# A helical minibinder at the surface of a DUF1902 protein

## The starting interface

The starting design was a 90-residue minibinder that rested its second and third helices against the target, a DUF1902 domain-containing protein from the Terrabacteria group. Every structure and binding outcome described here came from prediction, and none was measured.

Target sequence: MIKLRIIYNYEKKRWELYHQDVEIEIASNHNIYELIMTADLIAKLIKPAQVVFIPQSLPKEIVINEYV

Starting binder sequence: MERLRRRARRLLREVQEEARRVARRLAAENGNPNPDDYDDSYYQQLLGIAAAFFMILEMIEQGASEEEAEEKIEDAEQEFQKVLERLRQQ

Folding the sequences together gives this model.
Amino acid sequence: MIKLRIIYNYEKKRWELYHQDVEIEIASNHNIYELIMTADLIAKLIKPAQVVFIPQSLPKEIVINEYV
Amino acid sequence: MERLRRRARRLLREVQEEARRVARRLAAENGNPNPDDYDDSYYQQLLGIAAAFFMILEMIEQGASEEEAEEKIEDAEQEFQKVLERLRQQ
């Protein structure tokens, strides 16, 4: 199952979307809700996939949406 | 499978070209700013569709069936056409 990860970039002060463990940014947005909408579009197209959020304070992923 | 791979590559190039056209328009409107800072919905949708085509091509290289690959290509192309239609209506 493919994971699309949303992570906050504190240096650039924006949300960033990454494909699994690839360090290459797919997209970014200062508004997390716009970035989630973009991530949902991708996840629907490449299903099965999940959109996840990774908080810096916890070593765990929070699943926002899943498409199968 | 080679026909599906060529189709996906062509569509990826078309999406990337359209994204570049939108980015040039946004840069002109904003007086040469970095397009990566744009919150433009259509620009973001084009980037997402490009990412989807790239991932479909990776699935093909990893042995996805022709049926699965064709379905995903068709779905991504439909989303691209929706964005193109919305851009023409501007």

Binder helix 2 made most of the contacts. At one end, Asp39 lay against target Asn29, and Gln44 formed a hydrogen bond with the backbone of target Ser28. Further along, Ala52 met target Leu45, Met55 reached target His19, Ile42 and Ile46, and Met59 also touched Ile46. From helix 3, Lys72 hydrogen-bonded to the backbone of target Lys47, Ala76 sat against target Leu45, and Glu79 lay across target Leu41 and Leu45.

Each round introduced one or more mutations into the baseline, meaning the best binder so far, and compared the variant with it.

## The margins of the interface

In round 1, the interface for D36T/D39S/K72L was predicted to be worse than that of the baseline. Binder Asp36, in a loop, had only grazed target Arg14 and Ser28, whereas Asp39 and Lys72 had definite partners. A leucine side chain cannot donate a hydrogen bond to the backbone of target Lys47, which may have mattered. The variant had no reliable placement on the target, however, and the three mutations could not be judged separately.

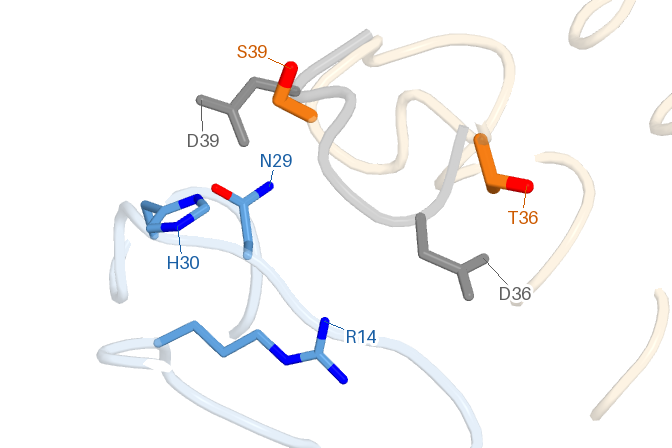
D36T and D39S overlaid on the earlier pose near target Arg14, Asn29 and His30, with old side chains in gray, new ones in orange and target residues in blue. The close-ups each come from a single predicted structure, whose polar contacts are dashed; the discussion ignores those that don't recur across predictions.

In round 2, the modelled grip of the D39S/Q45F/E79F variant loosened. Binder Gln45 had skimmed target Leu41, and Glu79 had covered Leu41 and Leu45. Phenylalanine is in principle a good partner for leucine, but its rigid ring needs room that a flexible polar chain does not. No dependable pose emerged to show whether bulk or the shorter residue at position 39 was responsible.

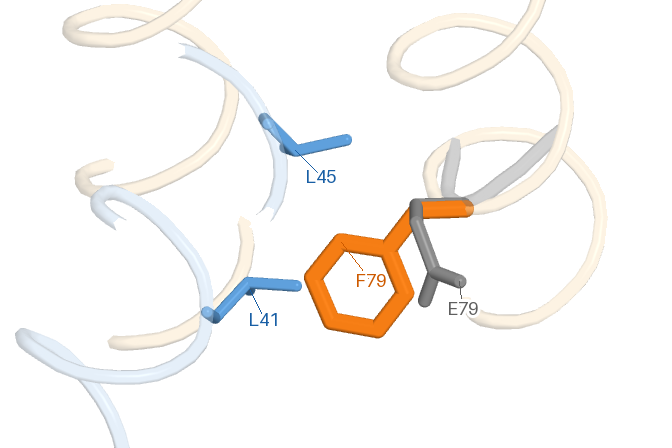
E79F superimposed on the earlier pose beside target Leu41 and Leu45.

As a result of D36I/D39A/A51I in round 3, predicted affinity was lost. The binder gave up two acidic groups, including the one beside target Asn29, and gained a branched side chain where Ala51 had just reached target Ile26 and Ile42. Its position became uncertain. Asp39 had now been replaced in three unfavorable variants, but never alone, so its importance remained unproven.

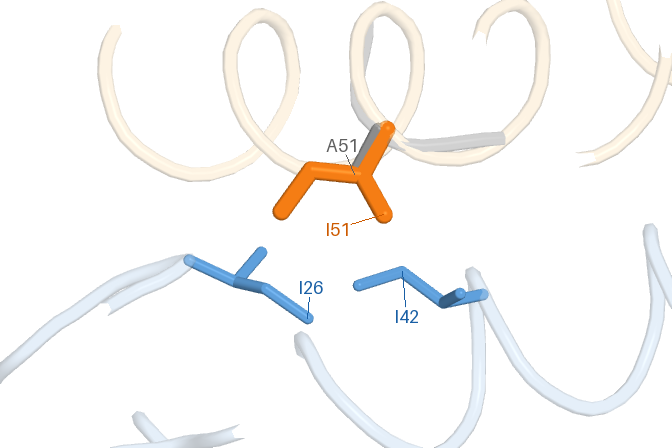
A51I overlaid on the earlier pose, with target Ile26 and Ile42.

Round 4 tried D37Q/Q44E/Q45F, and binding dropped in the model. Binder Asp37 had made only glancing contact with target His30. Gln44 had bonded to the backbone of target Ser28, and glutamate, although similar in shape, replaces the amide's hydrogen-bond donor with a negative charge. This was a possible cause, but the variant gave no trustworthy complex in which to check it.

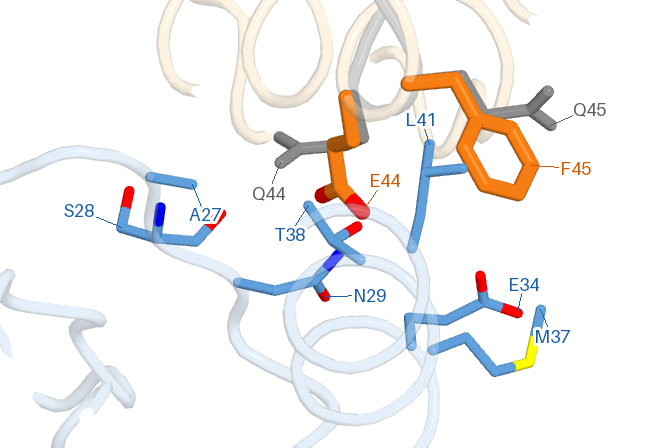
Q44E and Q45F placed on the earlier pose among target Ser28, Asn29, Glu34, Met37 and Leu41.

## The surface around target Leu45

In round 5, the computed interface for A76F was worse than that of the baseline. The methyl group of binder Ala76 had rested directly on target Leu45, and with a phenyl ring added the binder found no convincing seat. Helix 3 probably approached too closely here to admit a large residue, even a hydrophobic one.

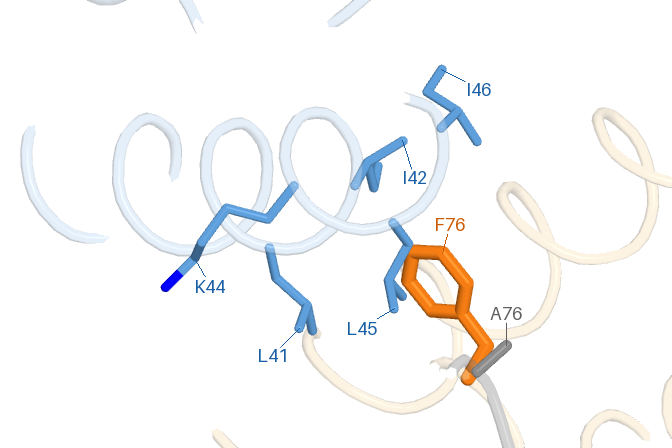
A76F overlaid on the earlier pose near target Leu41, Lys44, Leu45 and Ile46.

The predicted grip of the A52R variant also slackened, in round 6. Binder Ala52 had met the same target Leu45 from helix 2. Arginine would bring both length and charge into this nonpolar patch, and either could explain why no clear binding arrangement was found.

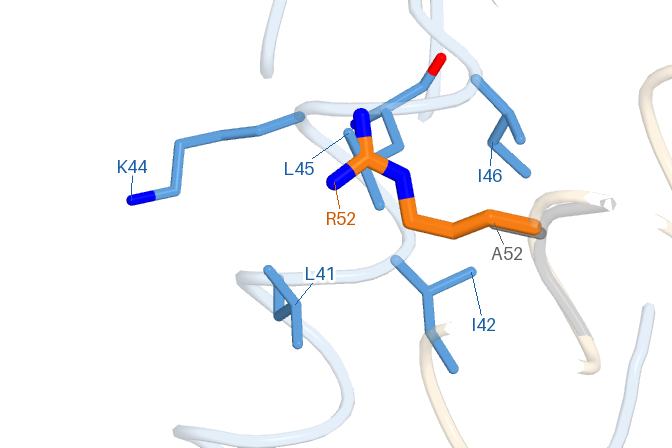
A52R set on the earlier pose beside target Leu41, Ile42, Leu45 and Ile46.

With A52G/D75N/A76I in round 7, computed affinity fell. All three original residues had faced target Leu45, although Asp75 only brushed it. Glycine removes a packing methyl group and tends to destabilize helices, while isoleucine adds bulk close to the backbone. The pose was unresolved and no single cause was isolated, but the result was consistent with a preference for alanine at positions 52 and 76.

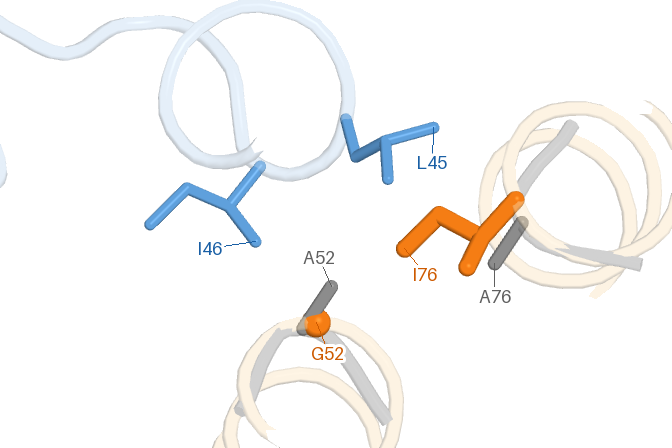
A52G and A76I superimposed on the earlier pose, with target Leu45 and Ile46.

## The first turns of helix 2

Round 8 tried Q45F alone, and modelled binding dropped. Binder Gln45 had scarcely reached target Leu41, yet the larger, more hydrophobic ring left the binder without a settled position. This mutation may therefore have contributed to the losses in rounds 2 and 4. The starting design remained the baseline.

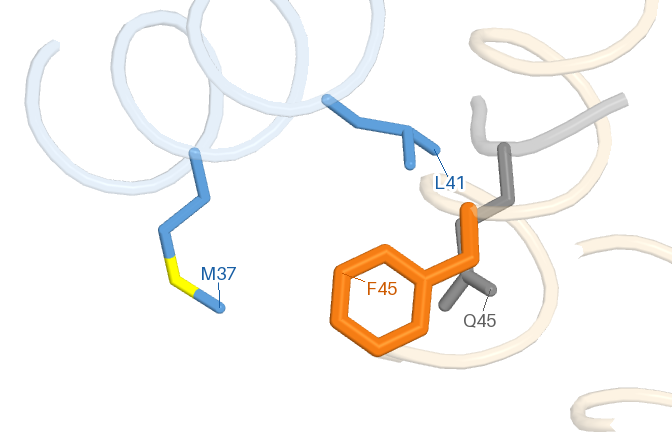
Q45F beside target Met37 and Leu41.

In round 9, the interface for D40H was predicted to be far better than that of the baseline. Binder Asp40 had lacked a consistent partner, whereas His40 formed a hydrogen bond through its backbone to target Glu34. Since aspartate has the same backbone, the benefit plausibly came from removing a negative charge near that glutamate and allowing a closer approach. Further along the helix, binder Ala51 settled against target Ile42, and Met55 gained contact with target Leu4. D40H was carried forward.

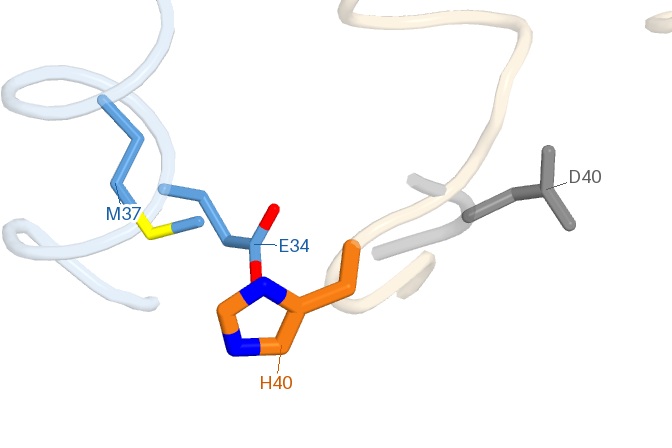
D40H near target Glu34 and Met37, with the old binder laid onto the new pose.

In round 10, the expected grip of the Q45N variant loosened greatly. Asparagine kept the amide but shortened the side chain by one carbon, and the binder could no longer be placed with confidence. The faint contact between Gln45 and target Leu41 did not explain so large a loss, although asparagine's poorer helix-forming tendency may have contributed. Both a larger and a smaller replacement had now fared worse than glutamine.

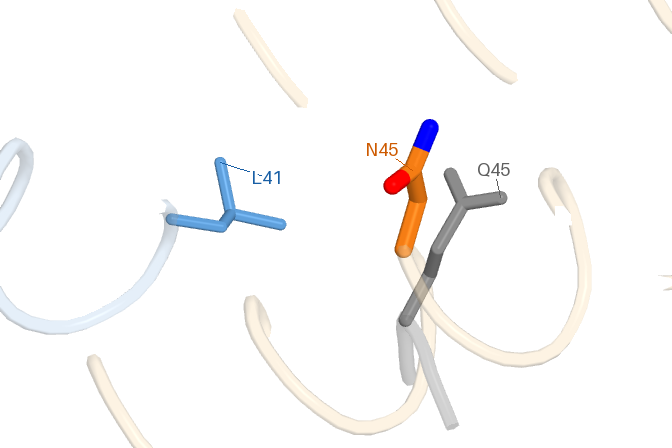
Q45N next to target Leu41.

As a result of Q44I in round 11, much predicted affinity was lost. Isoleucine could not reproduce the side-chain hydrogen bond from binder Gln44 to the backbone of target Ser28, and no reliable alternative pose appeared. In this baseline, that bond probably helped to hold the beginning of helix 2 in place.

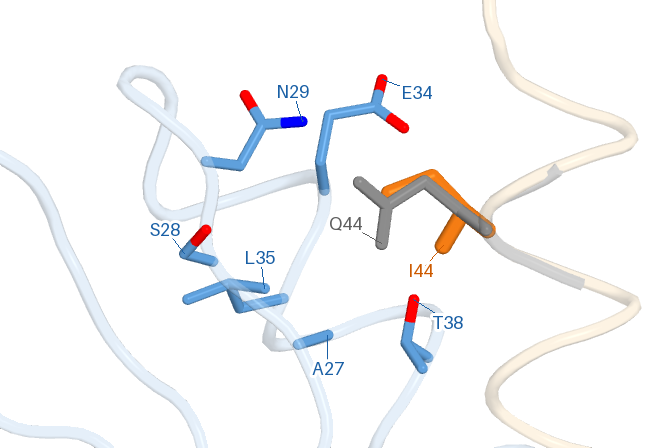
Q44I overlaid on the earlier pose among target Ser28, Asn29, Glu34 and Thr38.

## Helix 2 against the target's strands and loop

Round 12 tried S41I/M55L/E58Y, and binding rose sharply in the model. Binder Glu58 had only skirted target His19, whereas Tyr58 lay against Asp21 in a target loop. Leu55 retained methionine's contacts with target His19 and Ile46 but exchanged Leu4 and Ile42 for Ile26. Ile41 had no consistent partner, where serine had lightly touched target Glu34.

The contacts also shifted elsewhere. Binder Phe54 gained target Val22, and Gln44 moved its hydrogen bond from the backbone of target Ser28 to Asn29. Binder Leu47 and Met59 lost target Ala27 and Ile46, respectively. Replacing an acid with an aromatic ring near target Asp21 was chemically reasonable, but no mutation could be credited alone. All three joined D40H in the baseline.

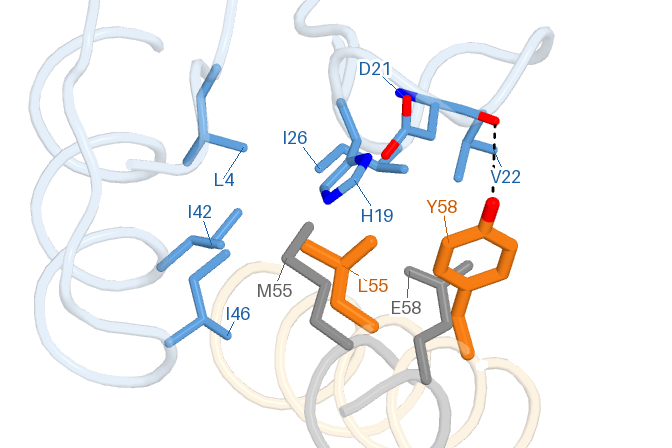
M55L and E58Y with target Leu4, His19, Asp21, Val22, Ile26, Ile42 and Ile46.

In round 13, the predicted interface for A51L/L55R/Y58I was far worse than that of the baseline. The mutations enlarged the residue facing target Ile42, put a charge where Leu55 had met target His19, Ile26 and Ile46, and removed the ring beside target Asp21. Burying arginine among isoleucines would be costly, but without a credible pose any of the three could have been at fault.

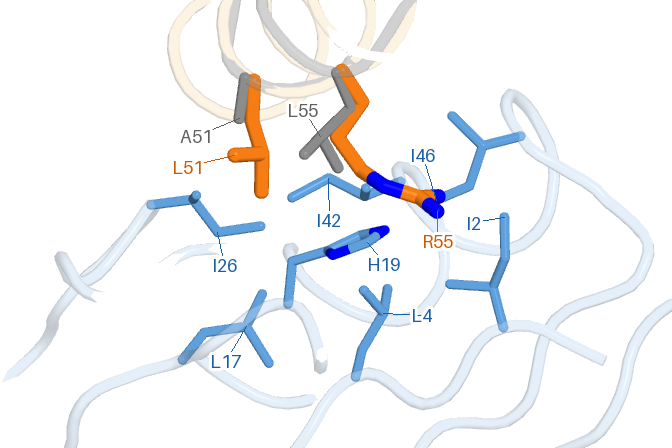
L55R and A51L placed on the earlier pose near target His19, Ile26, Ile42 and Ile46.

## Binder position 44 and the wider contact face

In round 14, the computed grip of the Q44E/F54L/E79Y variant weakened markedly. Binder Gln44 had been bonded to target Asn29, Phe54 had covered target Val22 and Ile26, and Glu79 had rested on target Leu41. Repulsion between the new glutamate and target Glu34, a smaller hydrophobic surface at position 54 and added bulk at position 79 were all plausible causes. The complex was too uncertain to distinguish among them.

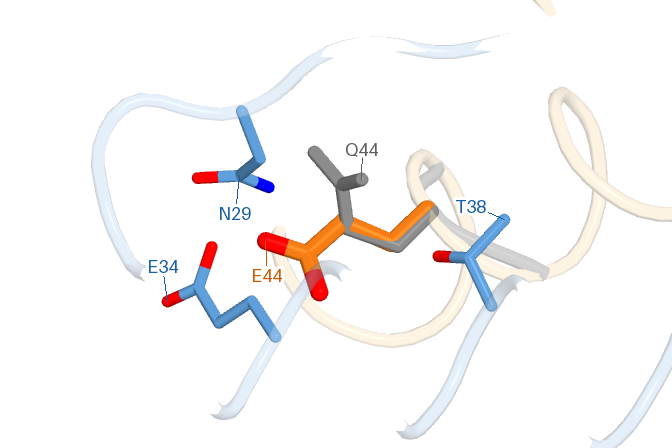
Q44E superimposed on the earlier pose, with target Asn29, Glu34 and Thr38.

With Q44R/I56A/Y58W in round 15, expected affinity fell steeply. Arginine replaced the amide bonded to target Asn29, and tryptophan enlarged the ring beside target Asp21. Binder Ile56 had no persistent target contact, although trimming it might have disturbed the binder's own packing. Any attraction between arginine and target Glu34 was insufficient to give this combination a well-defined pose.

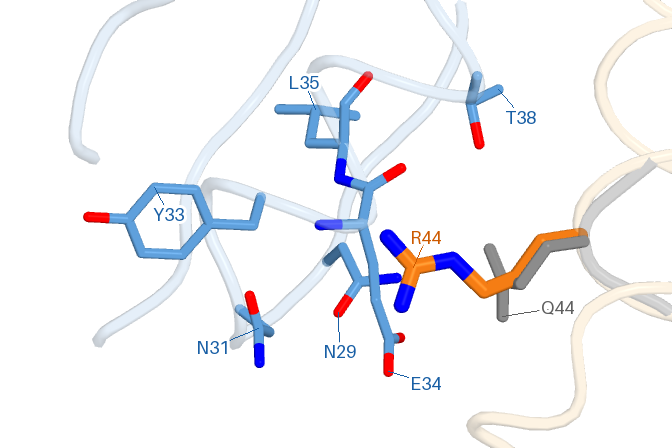
Q44R overlaid on the earlier pose among target Asn29, Tyr33, Glu34 and Thr38.

Round 16 tried Q44I on the current baseline, and predicted binding rose. In place of glutamine's hydrogen bond to target Asn29, Ile44 nestled against target Glu34, Met37 and Thr38, and its backbone hydrogen-bonded to Thr38. Binder Gln45 also came to rest on target Leu41. The mutation was retained, although it had been strongly unfavorable in round 11. Only S41I/M55L/E58Y distinguished the two backgrounds, so those mutations had probably reseated helix 2, freeing it from target Ser28 and bringing the nonpolar parts of the target helix within isoleucine's reach.

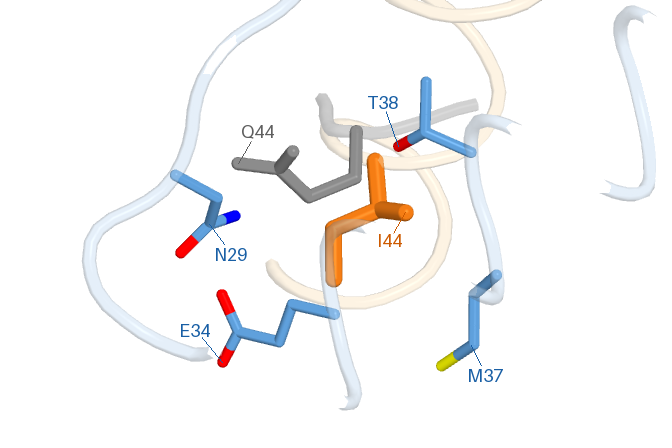
Q44I with target Asn29, Glu34, Met37 and Thr38.

## The interface as a whole

The best design carried D40H/S41I/Q44I/M55L/E58Y. Its interface was predicted with confidence and ranked far above that of the starting design.

Final binder sequence: MERLRRRARRLLREVQEEARRVARRLAAENGNPNPDDYDHIYYIQLLGIAAAFFLILYMIEQGASEEEAEEKIEDAEQEFQKVLERLRQQ

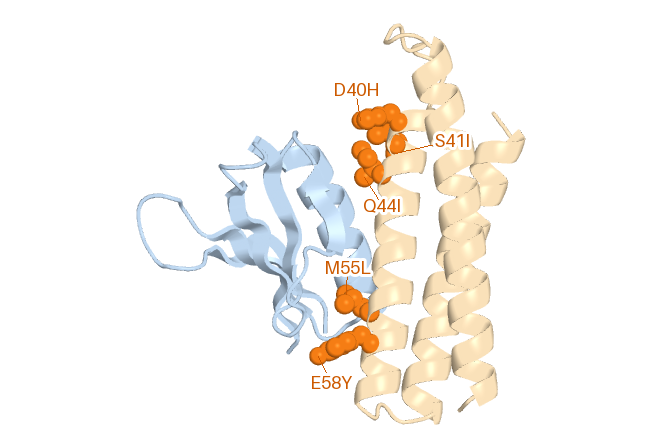
The whole final complex, with the target in pale blue, the binder in pale orange and the side chains that differ from the start as orange spheres.

The predictions favored a largely hydrophobic binder face with small residues at its closest approaches. Ala52 and Ala76 met target Leu45, and Ala51 met target Ile26 and Ile42. Larger nonpolar residues filled the space around them: Ile49 against target Leu41, Phe54 over target Val22 and Ile26, and Leu55 among target His19, Ile26 and Ile46. Aromatic Tyr58 extended this face onto target Asp21 and Val22 and hydrogen-bonded to the Asp21 backbone.

At the beginning of helix 2, the models preferred histidine to aspartate at position 40, beside target Glu34, and glutamine at position 45, against target Leu41. Ile41 ultimately lay on target Met37, and Ile44 covered the adjoining helical surface. Helix 3 supplied long, charged side chains that both packed and bonded. Lys72 lay along target Ile46 to reach the Lys47 backbone, while Glu79 crossed target Leu41 and Leu45 and formed a salt bridge with Lys44.

The predictions argued against a bulky residue at position 76, arginine at 52, and phenylalanine or asparagine at 45. Less directly, they disfavored acids near target Glu34 and charge within the hydrophobic patch. They favored isoleucine at position 44 only in the design that already carried Ile41, Leu55 and Tyr58, so the value of trading a hydrogen bond for nonpolar packing depended on the rest of the helix.